The surface our binder covers is a patch of helices and loops, where oily side chains lie among charged ones. It belongs to an outer membrane lipoprotein BamD-like domain-containing protein from unclassified Elusimicrobiota, and our sequence may be just one domain of it.

Here is the target: MKKINTLKRLACALLLLSAGLLSGCSLNRTAARVTSGVIHRGLPSVYSQEDPQYVKEALPANLQLMEILLTSHPDNKRLLTNTAQGFCGYALLFLEDGNPVRASGFYKKGEIYSARALKGAAPVAAKKTDLAPLFWNTFCKALYININRDDPEAVAELPTLEPAIEKLLELDPSYYYNGPRTLMGAYYSIRPRMFGGDPDKARAHFELALKGGGEHFLMNRLMYAKLGAVAAQDQELFENLLNYIISAETREGETRLPDEVAKIKAKKLLEAKDELF

And here is the starting design, a helical minibinder of 94 residues: DIDEDIKKIIKILKKVEGKKEAERYEKRLERARENGNLERFFKRLFNILKQMKYWVRAFTRKNSGEKKEILEIAKEVKKLYIRLERRFRRRRRR

Structure prediction before any mutation:
Amino acid sequence: MKKINTLKRLACALLLLSAGLLSGCSLNRTAARVTSGVIHRGLPSVYSQEDPQYVKEALPANLQLMEILLTSHPDNKRLLTNTAQGFCGYALLFLEDGNPVRASGFYKKGEIYSARALKGAAPVAAKKTDLAPLFWNTFCKALYININRDDPEAVAELPTLEPAIEKLLELDPSYYYNGPRTLMGAYYSIRPRMFGGDPDKARAHFELALKGGGEHFLMNRLMYAKLGAVAAQDQELFENLLNYIISAETREGETRLPDEVAKIKAKKLLEAKDELF
Amino acid sequence: DIDEDIKKIIKILKKVEGKKEAERYEKRLERARENGNLERFFKRLFNILKQMKYWVRAFTRKNSGEKKEILEIAKEVKKLYIRLERRFRRRRRR
């Protein structure tokens, strides 16, 4: 009697579990959830690569695969956010210096995908759960504007960055190696003084970006040199920041790839000193 | 002459970017004179003036608050750009 009732309860539980699994998911949505999770957990291995050329050659194919997955799962927030990060990271690391037209296209793709992850919400309405897509949307936008300063439509978007960056600072100023601090430093650097630029405010934010979790992320120092030191016309600061990057030992972990690229960029940027000062 | 055109652009840069930036371009003008690079330096400053036109246009379209200083600089940038664009095209045809 007890054994038969226990078996019936086990059989009912297995049936309910089976029915719930089948009725709760389509194959395409289940595949997107699993694939999105694998991509998200695997991103550290991409950013831990010591060989930038390997990533430069491999990542475009992976970005295209992510876009293919998004045609079946257009509202997957994590996949959208990771895709935005991938496009804008690739453009910053590998395209911007040699192919700014193509970099602009990649930044625009990243902006579009991250905006979908936010479902068109205004930055002031962003919640803690929107931190990542808001950051990457703002990051992509800022970089697009920075390389398109001769386009009035791009320049006209610049004021929209301030409330977004302020929201990021409210939610988590330490996100992505103090990324919101670097973004605010860049914001005050790329504007002419008459139009709201402020090299002293830029410097203050960049100095905060170099503390704590951002101290060893060499791209923070590269941005400080490229944008902040140039805006301030402080050649000594510029050279000190770049020489630090060039001489630094790259660390194992998720900053390895961007640190290796930052060293390459720092050497080139230092060679261009006379064009900047 | 090209040297005078460069000085006019630098005068506008002083208003937009401030004294320190303008002094940087004055130093580069002296190096360009010494090195015979005035044409290359003019092309660079002309492109900066072109970018400045876009900054001025973007901010005047978005700001209905009637910032008189910005509007006056917008007129100066527009006038100088139009005048120099014609002279820049003539130099390229040569």

Every structure and outcome you will meet is computed by modelling the complex, with nothing measured. Each trial makes substitutions in the binder and is compared with the baseline, the best design so far. We begin with a design that the prediction cannot place reliably on the target.

Trial 1 pairs R57Y in helix 3 with E69Y in helix 4, and the modelled interface is essentially unchanged. Two charged side chains become aromatic, but the binder's position remains uncertain, so we keep the starting design.

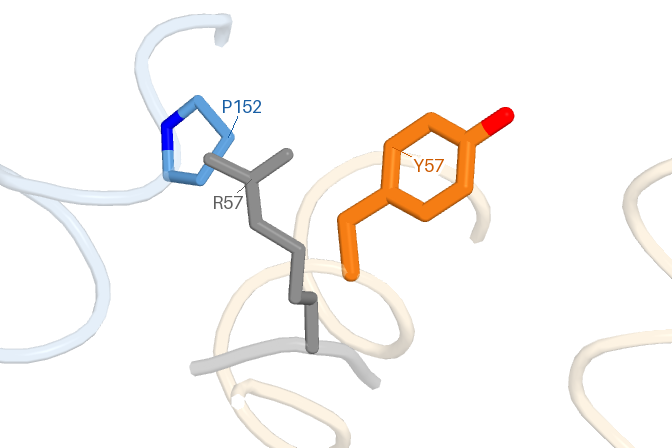
R57Y near target P152, with the old side chain in gray, the new one in orange and target residues in blue. In every panel, a dashed line is a polar contact in that particular model; the text goes by what most predictions agree on, which may be fewer bonds.

In trial 2, R28V and Y54R, the modelled interface deteriorates. Helix 2 loses a positive charge, while helix 3 gains one in place of a ring. Neither design docks convincingly, so contacts cannot tell us why.

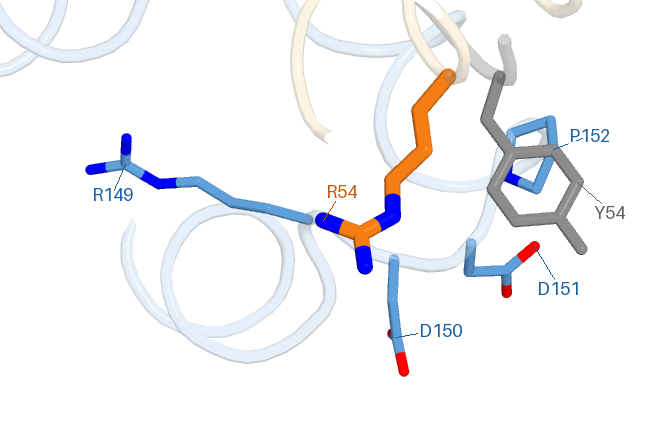
Y54R beside target R149, D150, D151 and P152.

Trial 3 brings E17D in helix 1 and W55Q in helix 3. The modelled interface deteriorates, still without a dependable pose. Swapping tryptophan for polar glutamine may remove useful hydrophobic surface, though we cannot separate that from shortening the acid.

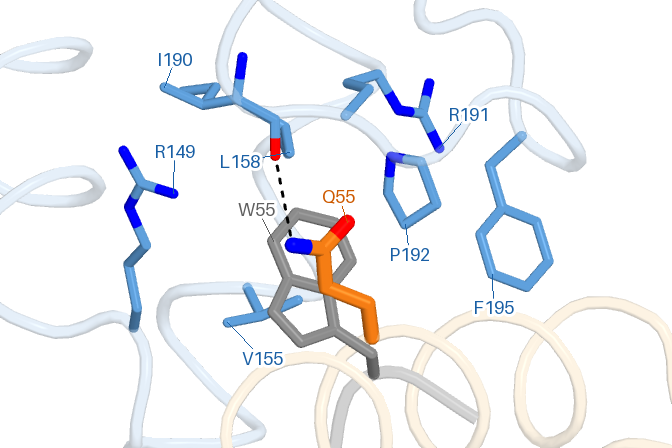
W55Q with target V155, L158, R191, P192 and F195.

With V56G and K62M, both in helix 3, trial 4 sees the modelled interface deteriorate. Glycine tends to loosen helices, which is one possible cause, but we have no trustworthy contacts to inspect.

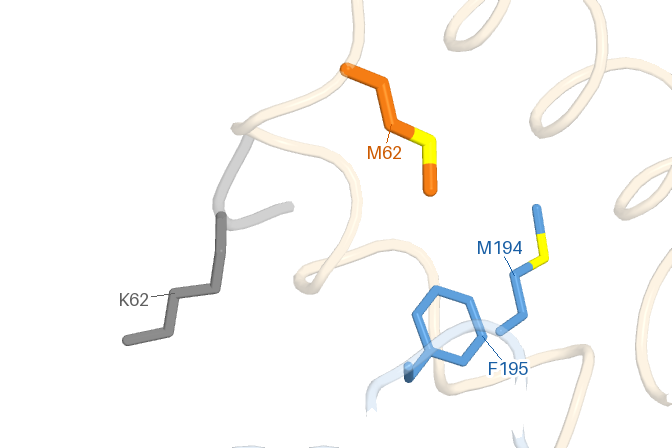
K62M near target M194 and F195, with the old binder laid onto the new pose.

Trial 5 makes W55F and R57L, and the modelled interface improves. For the first time, we have a pose we can read. Binder F55 nestles among target V155, L158, R191, P192 and F195, while binder L57 rests on target P152. A compact ring plausibly suits that largely hydrophobic cluster, and leucine suits proline's nonpolar face. The two share the credit and enter the baseline together.

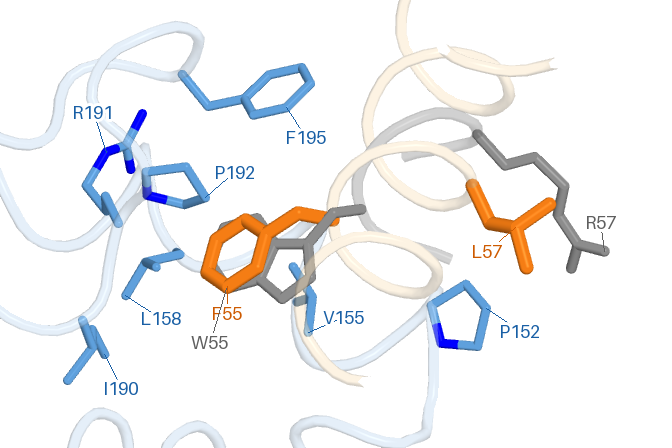
W55F and R57L with target P152, V155, L158, R191, P192 and F195.

Trial 6 combines E17D with R44M, leaving the modelled interface about level. Binder D17 keeps the hydrogen bond to the target's R193 backbone and adds one from its own backbone, but gives up packing on P192. In helix 3, methionine reaches target Q233 and F277 as well as L276, which arginine already touched. More contacts need not mean a better prediction, and the baseline stands.

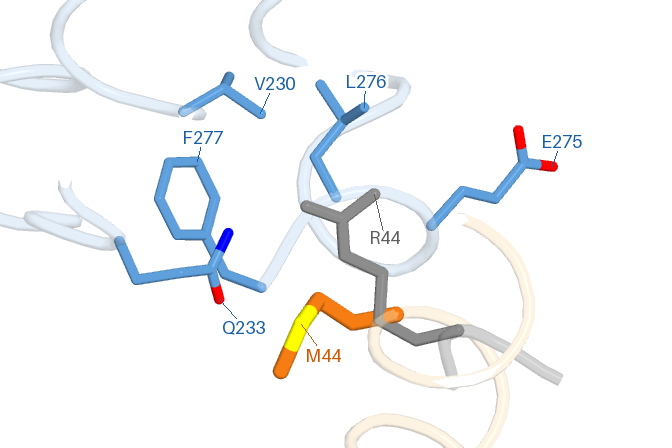
R44M with target Q233, L276 and F277.

Under R44Y and Q51F, in trial 7, the modelled interface deteriorates. In the baseline, binder R44 lies against target L276 and binder Q51 against target R149. With rings at both positions, the pose itself becomes uncertain. Perhaps these sites need flexible side chains, although either substitution could be responsible.

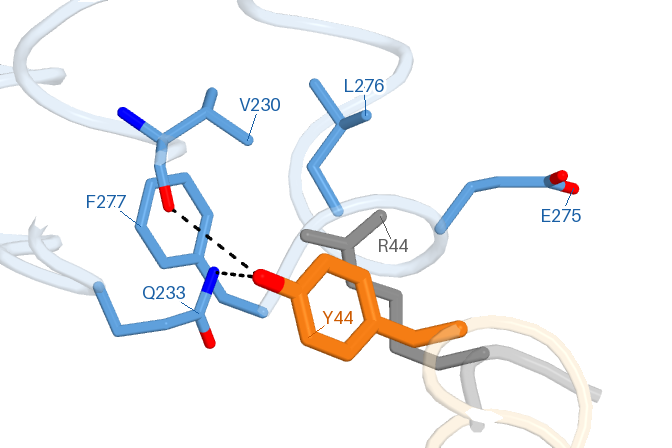
R44Y with target Q233, L276 and F277.

Trial 8 introduces V16F, E17D, Y54M and F59Y, and here the modelled interface improves. Binder V16 offered only a backbone hydrogen bond to target M194. Phenylalanine keeps it and also covers P192, M194 and F195, a nonpolar stretch of loop well suited to a ring. Next door, binder D17 retains its predecessor's contacts and adds a backbone hydrogen bond to target R193.

Binder M54 still meets target D150 and P152, and binder Y59 still meets F195, though binder V56 loses touch with it. The added packing at 16 is an attractive explanation, but it is not tested alone. All four substitutions go forward.

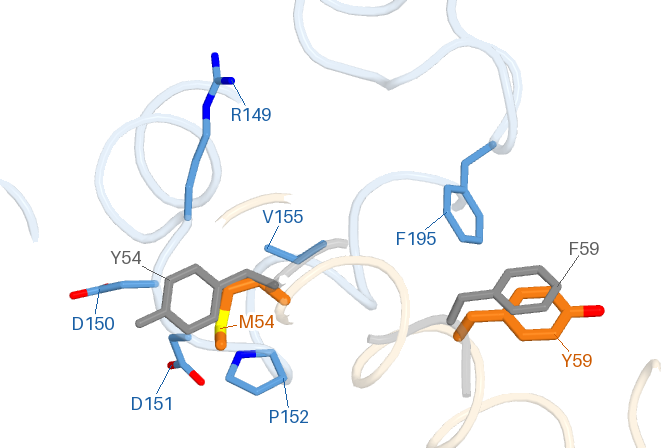
Y54M and F59Y with target D150, P152 and F195.

For trial 9 we have G18A, R40P, M54Q and L57I. The modelled interface deteriorates. Binder A18, in a loop, presses closer to target R193, and positions 54 and 57 keep their partners. Proline at 40 gives up arginine's packing and hydrogen bond with target D274, and may distort helix 3. Binder D17 also loses some of its hold on target P192 and R193. New contacts elsewhere, with target Q233 and F195, apparently do not compensate.

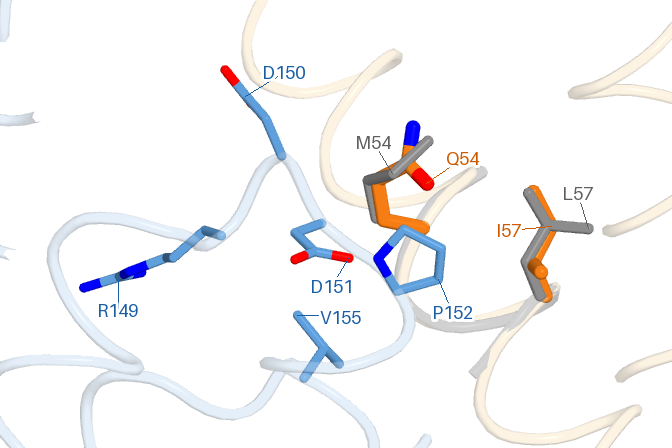
M54Q and L57I beside target D150 and P152.

R28S and R40K make up trial 10, in which the modelled interface deteriorates. Serine at 28 trades a hydrogen bond with target Q233 for packing and a hydrogen bond at F277. Lysine at 40 still touches target D274 but no longer bonds to its backbone. Binder E21 gains a salt bridge to target R193, so the contacts are mixed and offer no clear cause.

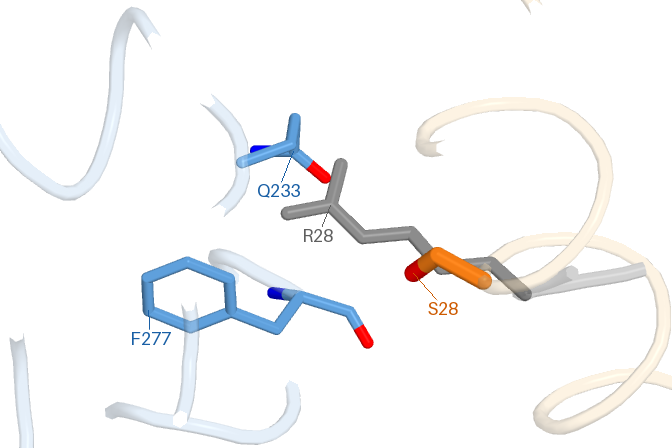
R28S with target Q233 and F277, the old binder laid onto the new pose.

Trial 11 tests F16W with R61H, and the modelled interface deteriorates. The larger ring at 16 keeps its backbone hydrogen bond but stops packing against target M194. Histidine at 61, shorter and usually neutral, loses both arginine's salt bridge to target E153 and its contact with P152. Either loss could matter.

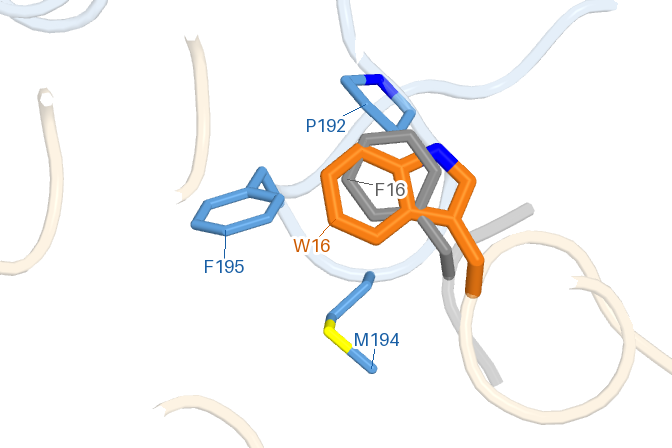
F16W against target P192, M194 and F195.

In trial 12, R40N and M52Y, the modelled interface improves substantially. Methionine at 52 had no lasting partner, whereas tyrosine settles against target P192, and binder V56 returns to target F195. Aromatic rings pair well with proline, which may explain the gain. Notice that asparagine at 40 lets go of target D274, so that contact seems dispensable here. We cannot apportion the credit, and both substitutions join the baseline.

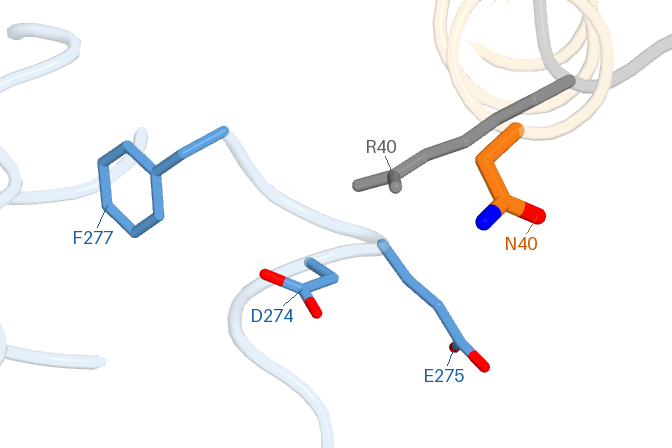
R40N near target D274, E275 and F277.

Trial 13 takes E21I, R24N, R28I and R61I together; the modelled interface deteriorates. Binder positions 21 and 24 only grazed the target to begin with. Isoleucine at 28, however, abandons target Q233, and isoleucine at 61 keeps its packing but cannot form the salt bridge to target E153. The loss of these polar links is a reasonable suspect.

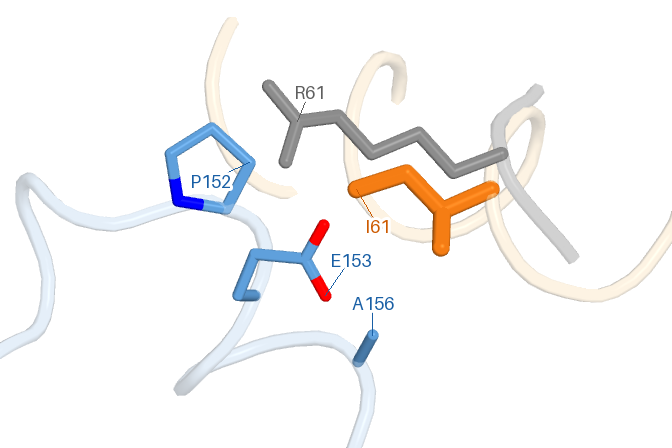
R61I with target P152, E153 and A156.

With K15Y, R44N, Y52W and M54I in trial 14, the modelled interface deteriorates sharply. Binder Y15 leans on target M194, W52 still covers P192, and I54 adds V155 to its partners. Asparagine at 44 stops packing on target L276 and shifts its hydrogen bond from the F277 backbone to that of L276. Binder D17 slips off target P192. Bulkier or branched side chains may disturb the fit, but the contacts do not account for so large a drop.

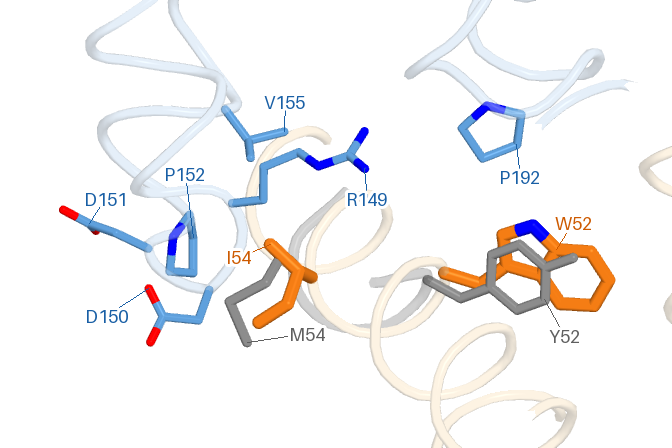
M54I and Y52W with target D150, P152, V155 and P192.

The best design, then, comes from trial 12. It carries V16F, E17D, R40N, M52Y, Y54M, W55F, R57L and F59Y, and its interface is confidently predicted and far better than the start's.

Its sequence is: DIDEDIKKIIKILKKFDGKKEAERYEKRLERARENGNLENFFKRLFNILKQYKMFVLAYTRKNSGEKKEILEIAKEVKKLYIRLERRFRRRRRR

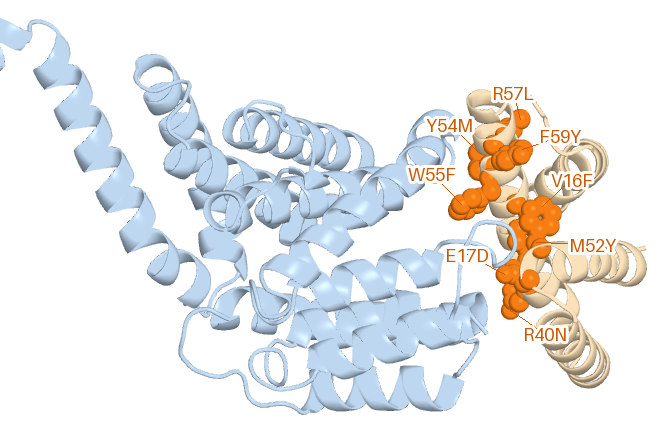
The final complex, with the target pale blue, the binder pale orange and side chains that differ from the start as orange spheres.

So what does this target want? The predictions favor aromatic side chains around its P192, M194 and F195: phenylalanine at binder 16 and 55, and tyrosine at 52 and 59, with F55 also reaching target V155 and L158. They favor flexible, nonpolar M54 and L57 on the binder over target P152.

Around that core, the favored design keeps polar links: binder D17 to the target's R193 backbone, R28 to Q233, R44 to the F277 backbone, and salt bridges from binder R61 and K62 to target E153 and E157. Binder position 40 needs no steady contact.

The predictions discourage tryptophan at 16 or 52, glycine or proline within helix 3, rings at both 44 and 51, and replacing the arginines at 28 and 61. Each warning comes from combined substitutions, so treat it as a lead to test.